# Reading a nanobody interface with RcsF

The target was RcsF, a protein of the Rcs stress response system, from Shewanella: MKVAFPVVSLSLLLLSGCSNYTFHSNLDKDEINNYFKPSQVTLYENRMPDAPYTALGMIEGTDCQIDENASPASVANARTDARRKAADKNANGIIMQKCAAIPEPAEGCFTRTLCIGQAIKVSGQ

The starting binder was a 126-residue nanobody (VHH): QVQLVESGGGSVQAGGSLRLSCAASGNTAFLLSMGWFRQAPGKEREGVAALQTFDGNTYYADSVKGRFTVSLDNAKNTVYLQMNSLKPEDTALYYCAARHSMDPATMLNPDAYAYWGQGTQVTVSA

This is the structural model for those sequences.
């Protein structure tokens, strides 16, 4: 009865080491790959790929400040969201076209940022 | 600030044609979708036709496919709706709308649009 819950409670007392434990014992390879997959997407800002590529479609990354007391939306977060969406299409790159704050955002955001670009697959990568 | 101004509405007999125009002005650089919506008396507003401004992909309600064509003149920031083979059930107030998203799943969803024109009336008589 107390095997699962006492272990979780004891893990709270060992906060300095608990994240390593959960990483080793139960993570799926697909979950690990999905967690790190956006960082493998190259952003081509003001430059083009050096090798041939296939266009996979336009994508948009966004950030939205939902709570008025939270941090403002940032272009950095919109770039990260764009990488995630490109990775979901099996892209390995994005030709970035524009990022900016949206002056009159649609519902639900106190501030909003947006990045748009072309998701691509660059050959030999 | 984005402003949308519709024009081209009017009255026509069934089988006729009309062309609606919607001029966008202000900060238009991040309008990623533009389109046409309509509302008949006593009905909910519905999507008619829309496009993605960067790649030109178009989306149509089933009821207008083959009869209506949406298009964009990027140089004028103007979206058009060519309406052919008009039917009395096409009678409605037609709105131009725009947004900062290009999500294909919501192209014809009125709740996904941020900017709206005042509307132009289309009346199709039997």

The site on RcsF included strand residues G57 to E60, K98 to A100, R112, L114 and I116, a loop from I102 to E104, and a helical stretch from P105 to E107. Residues are numbered sequentially along each chain, without an antibody numbering scheme. All structures and outcomes here were computed, with predicted complexes judged at their interface, and none was measured.

## Mutant 1: F54L

For the F54L variant, binding was expected to be stronger than that of the starting design. The starting nanobody could not be placed reliably on RcsF. With leucine at this CDR2 position a defined complex appeared, in which L54 lay against target M58 and I116. Both are nonpolar, and a branched aliphatic side chain may have fitted them more easily than a rigid ring. F54L was carried forward.

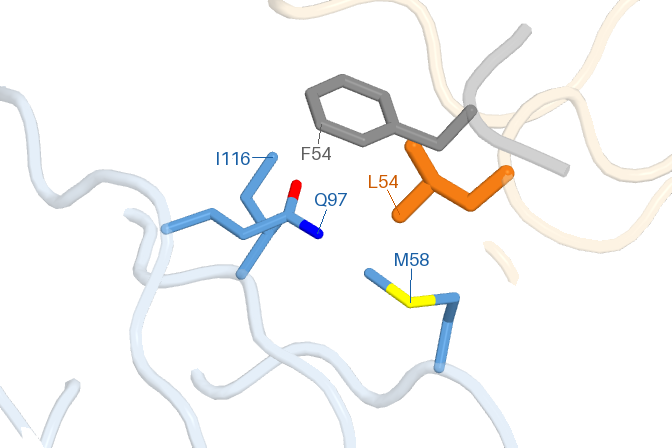
F54L near target M58, Q97 and I116, with the old side chain in gray, the new one in orange and target residues in blue. Dashes in these pictures mark polar contacts in a single prediction; the text goes by what most predictions agree on, which may be fewer bonds.

## Mutant 2: H100E

H100E produced much weaker predicted binding than the best design so far. In CDR3, H100 had rested against target I102 and E107, while its backbone hydrogen-bonded to target E107 and R112. With glutamate, no dependable binding mode was found. A negative charge was plausibly a poor match for a nonpolar isoleucine and an acidic neighbor.

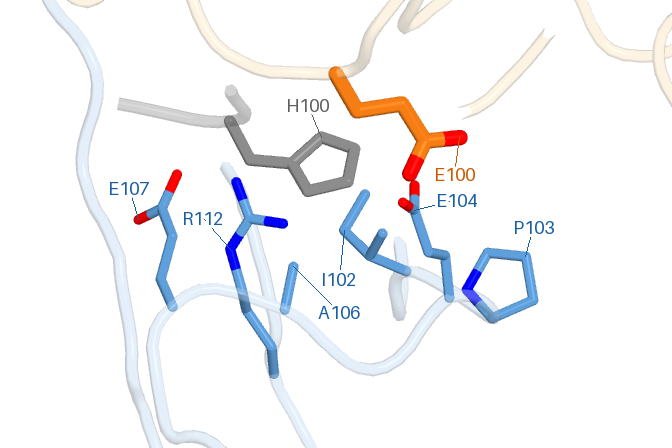
H100E with target I102, P103, E104, A106, E107 and R112.

## Mutant 3: S101G

The predicted outcome of S101G was a loss in binding. S101, also in CDR3, had only grazed target E60, E107 and R112, yet the glycine mutant had no well-defined position on the target. Such light contacts explained little, although removing the hydroxyl or loosening the loop could have mattered.

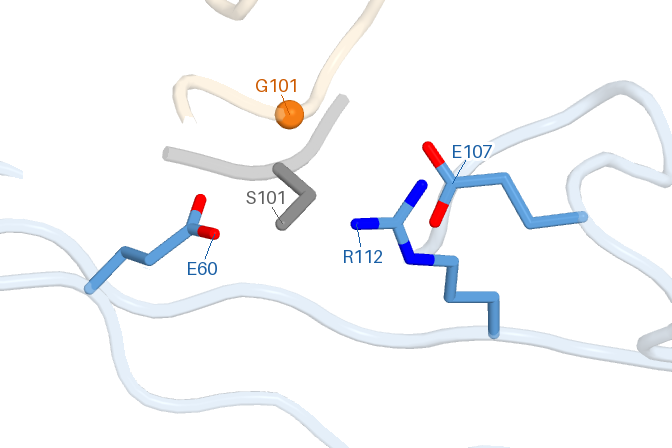
S101G with target E60, E107 and R112.

## Mutant 4: R99S

Relative to the best design so far, R99S was predicted to bind far worse. The CDR3 arginine had made only marginal contact with target E107, but with serine the complex became uncertain. That contact did not account for so large a loss. The arginine may have supported the loop or offered a favorable charge near an acidic surface.

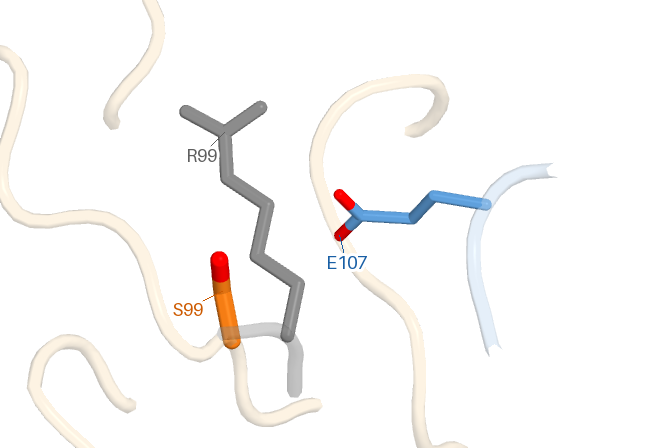
R99S with target E107.

## Mutant 5: S101E

The S101E variant showed much poorer binding in the model. Where serine had brushed target E60, E107 and R112, glutamate left the nanobody without a credible placement. A longer, negative side chain near two target glutamates was a likely source of repulsion, despite the nearby arginine.

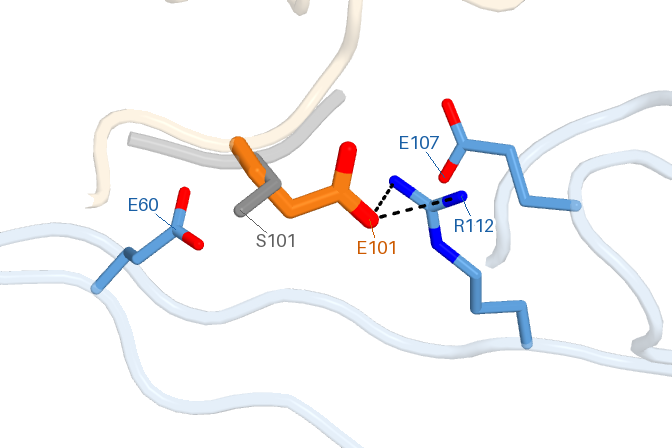
S101E with target E60, E107 and R112.

## Mutant 6: H100Q

For H100Q, binding was expected to be weaker than that of the best design so far. The contacts of histidine with target I102, E107 and R112 gave way to an unresolved interface. Glutamine is neutral, so charge could not be the whole explanation at this position. The compact, flat histidine ring probably mattered too.

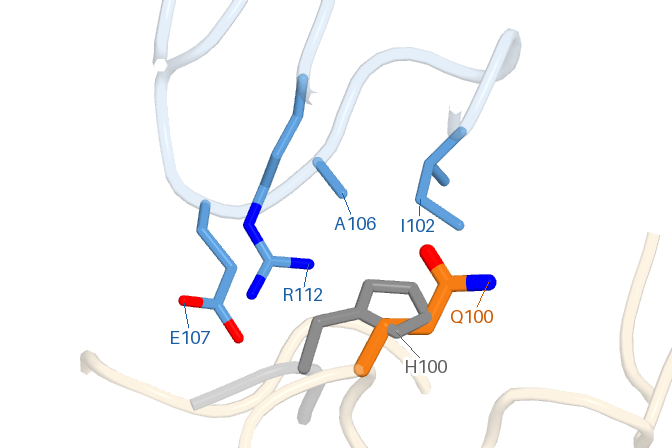
H100Q with target I102, A106, E107 and R112.

## Mutant 7: A114G

A114G produced much tighter predicted binding. The CDR3 alanine had sat against target E107, whereas glycine formed a backbone hydrogen bond to target E104. Binder H100 also gained a backbone bond to E104, and binder Y115 settled against target P105, while binder Q1 lost its backbone bond to E104.

Glycine lacks a side chain and allows backbone angles that other residues resist. Either property could have let CDR3 meet the target loop more closely. The best design so far now carried F54L + A114G.

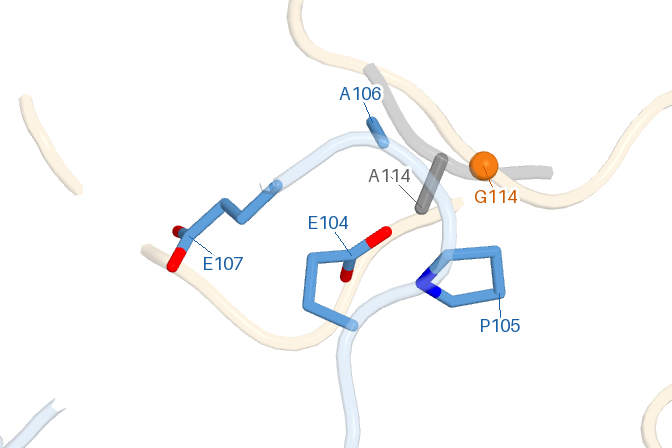
A114G with target E104, P105, A106 and E107.

## Mutant 8: L54F

The computed outcome of L54F, which restored the original phenylalanine, was a large loss in binding. Leucine had nestled against target M58 and I116, and without it the placement was again unreliable. Even with binder G114 present, this patch appeared to suit leucine better than the larger ring.

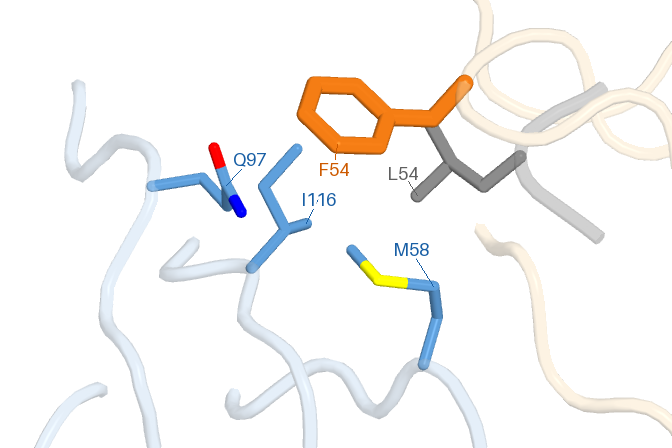
L54F with target M58, Q97 and I116.

## Mutant 9: S101D

Relative to the best design so far, S101D was predicted to bind far worse. By this stage, binder S101 formed a hydrogen bond with target E60. Aspartate put a negative charge beside that glutamate, and the nanobody shifted.

Backbone bonds from binder H100 and G114 to target E104, and from binder M102 to target E60, were lost. Binder Q1 and H100 gained backbone bonds to target E104 and E107, respectively, and binder L32 met target E60. These gains did not compensate, suggesting that one repulsive pair had disturbed a wider network.

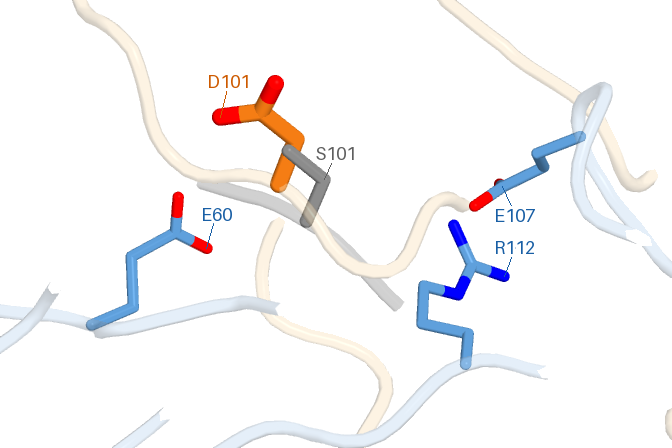
S101D with target E60, E107 and R112.

## Mutant 10: M102Y

The M102Y variant showed much poorer predicted binding. In CDR3, M102 had lain along target M58 and E60, with its backbone hydrogen-bonded to E60. The tyrosine mutant yielded no trustworthy complex. A flexible methionine can mold itself to a strand, whereas a bulky ring may have held the backbone too far away.

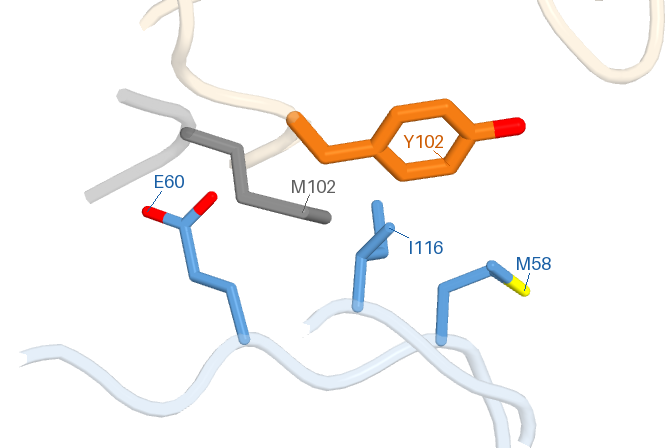
M102Y with target M58, E60 and I116.

## Mutant 11: G114H

For G114H, binding was expected to be far weaker than that of the best design so far. Glycine had made a backbone bond to target E104, and with histidine the binding mode was unclear. Since alanine had also fared worse than glycine, the position seemed to need either minimal bulk or glycine's backbone freedom.

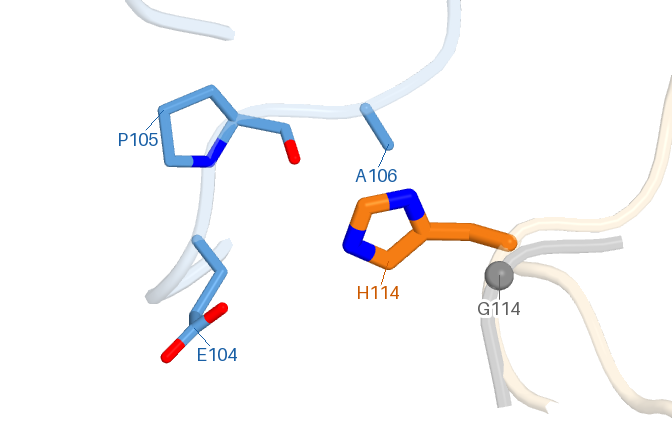
G114H with target E104, P105 and A106.

## Mutant 12: Y113R

Y113R produced much weaker modelled binding. The CDR3 tyrosine had only skimmed target E104 and A106, while arginine leaned against target E107. Binder Y115 left target P105 to contact and hydrogen-bond with target E104, and binder H100 and G114 both lost their backbone bonds to E104. A positive charge might seem suited to this acidic region, but the accompanying rearrangement apparently cost more than it returned.

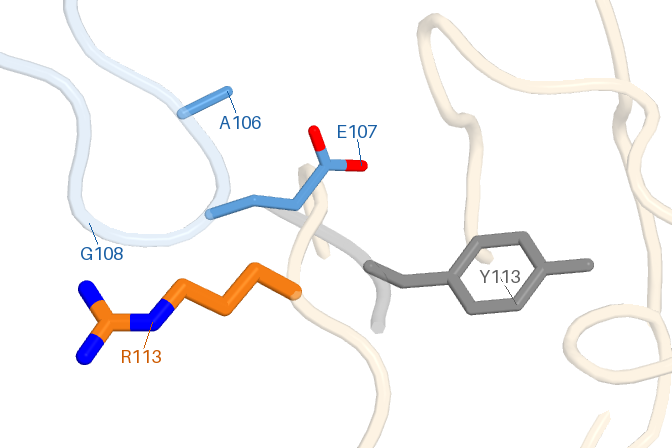
Y113R with target A106, E107 and G108.

## Mutant 13: F30I

The predicted outcome of F30I was a large loss in binding. In CDR1, F30 had covered target K98, A100, I102, L114 and I116, a largely nonpolar surface if the lysine's hydrocarbon stem is included. With isoleucine, the nanobody had no settled position. Hydrophobic character alone was apparently insufficient, and the smaller side chain probably could not span the patch.

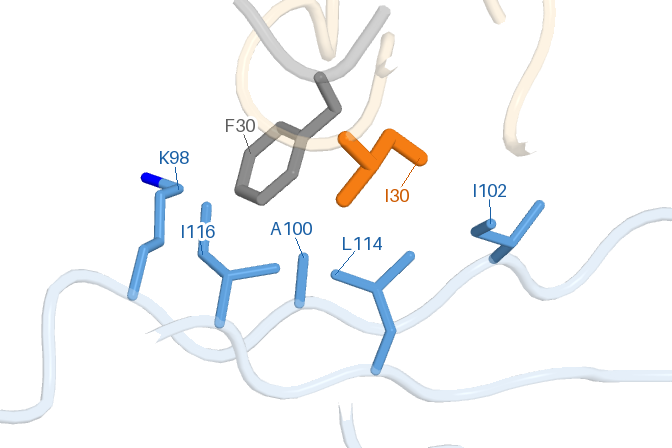
F30I with target K98, A100, I102, L114 and I116.

## Mutant 14: S101T

Relative to the best design so far, S101T was predicted to bind about the same. Threonine kept serine's hydrogen bond to target E60, and binder L32 gained a contact with that residue. Alongside the losses with glycine, glutamate and aspartate, this suggested that a small, neutral side chain with a hydroxyl suited the position. With no clear gain, serine was retained.

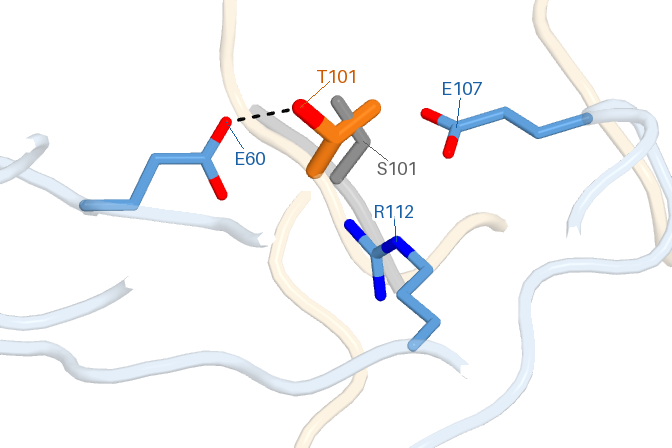
S101T with target E60, E107 and R112.

## Mutant 15: H100Y

The H100Y variant showed much poorer computed binding. Histidine had been resting on target I102, with backbone bonds to target E104 and R112, but tyrosine gave no convincing arrangement. An aromatic ring was therefore not enough. Together with the glutamate and glutamine results, this pointed to a need for histidine's particular size and shape.

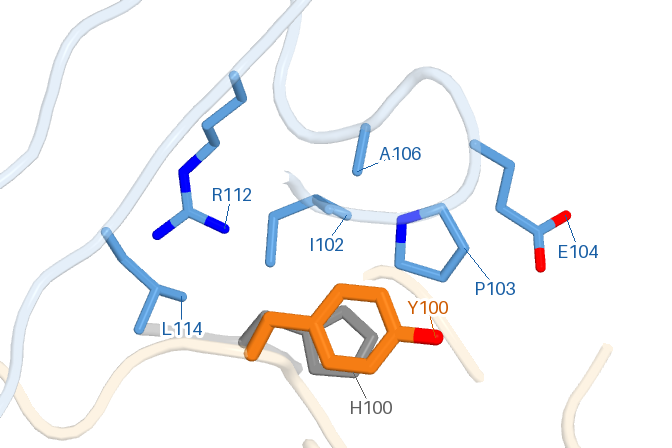
H100Y with target I102, P103, E104, A106, R112 and L114.

## Mutant 16: F30W

For F30W, binding was expected to be stronger than that of the best design so far. Tryptophan preserved phenylalanine's contacts with target K98, A100, I102, L114 and I116, and also reached target C99. Its double ring probably covered more of this nonpolar surface. F30W was carried forward with F54L + A114G.

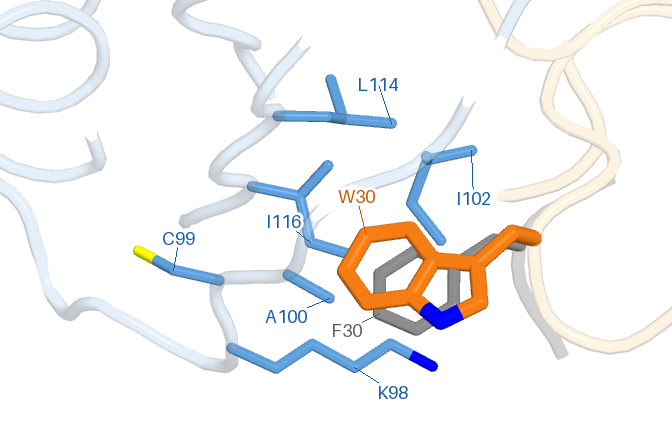
F30W with target K98, C99, A100, I102, L114 and I116.

## Mutant 17: W30H

W30H produced much weaker predicted binding. Tryptophan had stretched across target K98, C99, A100, I102, L114 and I116, whereas the histidine mutant could not be positioned with any certainty. Histidine is aromatic but smaller and more polar. Taken with the isoleucine result, this suggested that the patch needed both breadth and hydrophobicity.

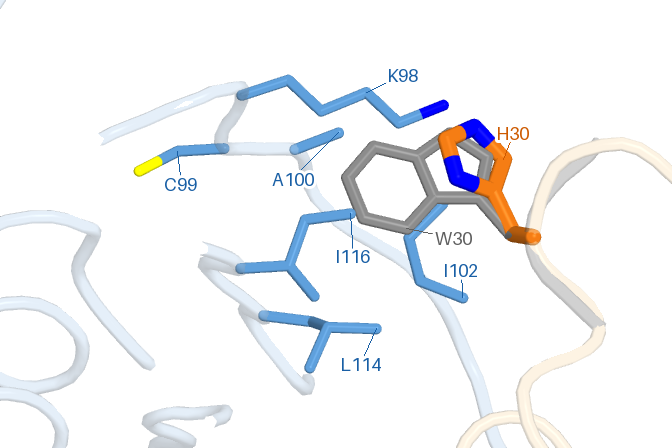
W30H, laid onto the earlier design's pose, with target K98, C99, A100, I102, L114 and I116.

## The resulting design

The best design overall was mutant 16, carrying F30W + F54L + A114G. It had a confidently modelled interface and was predicted to bind far better than the start.

Its sequence was: QVQLVESGGGSVQAGGSLRLSCAASGNTAWLLSMGWFRQAPGKEREGVAALQTLDGNTYYADSVKGRFTVSLDNAKNTVYLQMNSLKPEDTALYYCAARHSMDPATMLNPDAYGYWGQGTQVTVSA

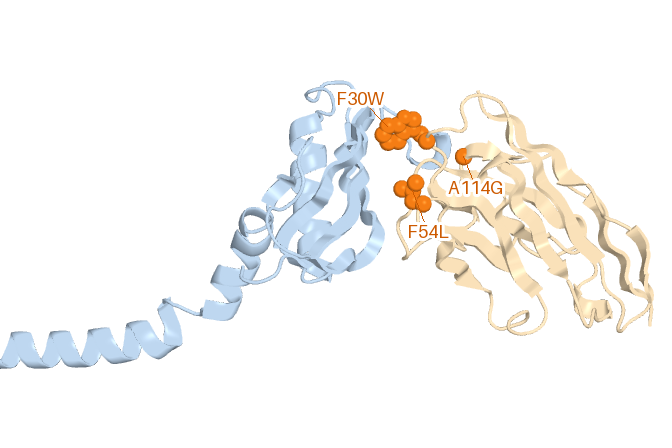
The whole final complex, with the target in pale blue, the binder in pale orange and side chains that differ from the start as orange spheres.

## What RcsF wants from a binder

On the target strands, the predictions favored nonpolar side chains of well-matched size. Binder position 30 did best with a broad hydrophobic ring, tryptophan ahead of phenylalanine, over the patch around target A100, I102, L114 and I116. Position 54 did better with leucine against target M58 and I116, and position 102 with methionine along target M58 to E60. Binder L32 touched target L114, and binder D55 hydrogen-bonded to the backbone of target M58, although neither was varied.

Around the target's glutamates, the predictions favored a close CDR3 fit with backbone hydrogen bonds. This meant histidine at binder position 100, bonded to target E104 and R112, and glycine at 114, bonded to target E104, with binder Y115 against target P105. Position 101 accepted serine or threonine as a partner for target E60. Binder R99 and Y113 were worth keeping despite their light contacts, though each was tested against only one alternative.

The predictions argued against acidic residues at binder positions 100 and 101, the bulky rings tried at 54, 100 and 102, smaller side chains at 30, and added bulk at 114. They also disfavored new contacts that came at the expense of the backbone bonds to target E104.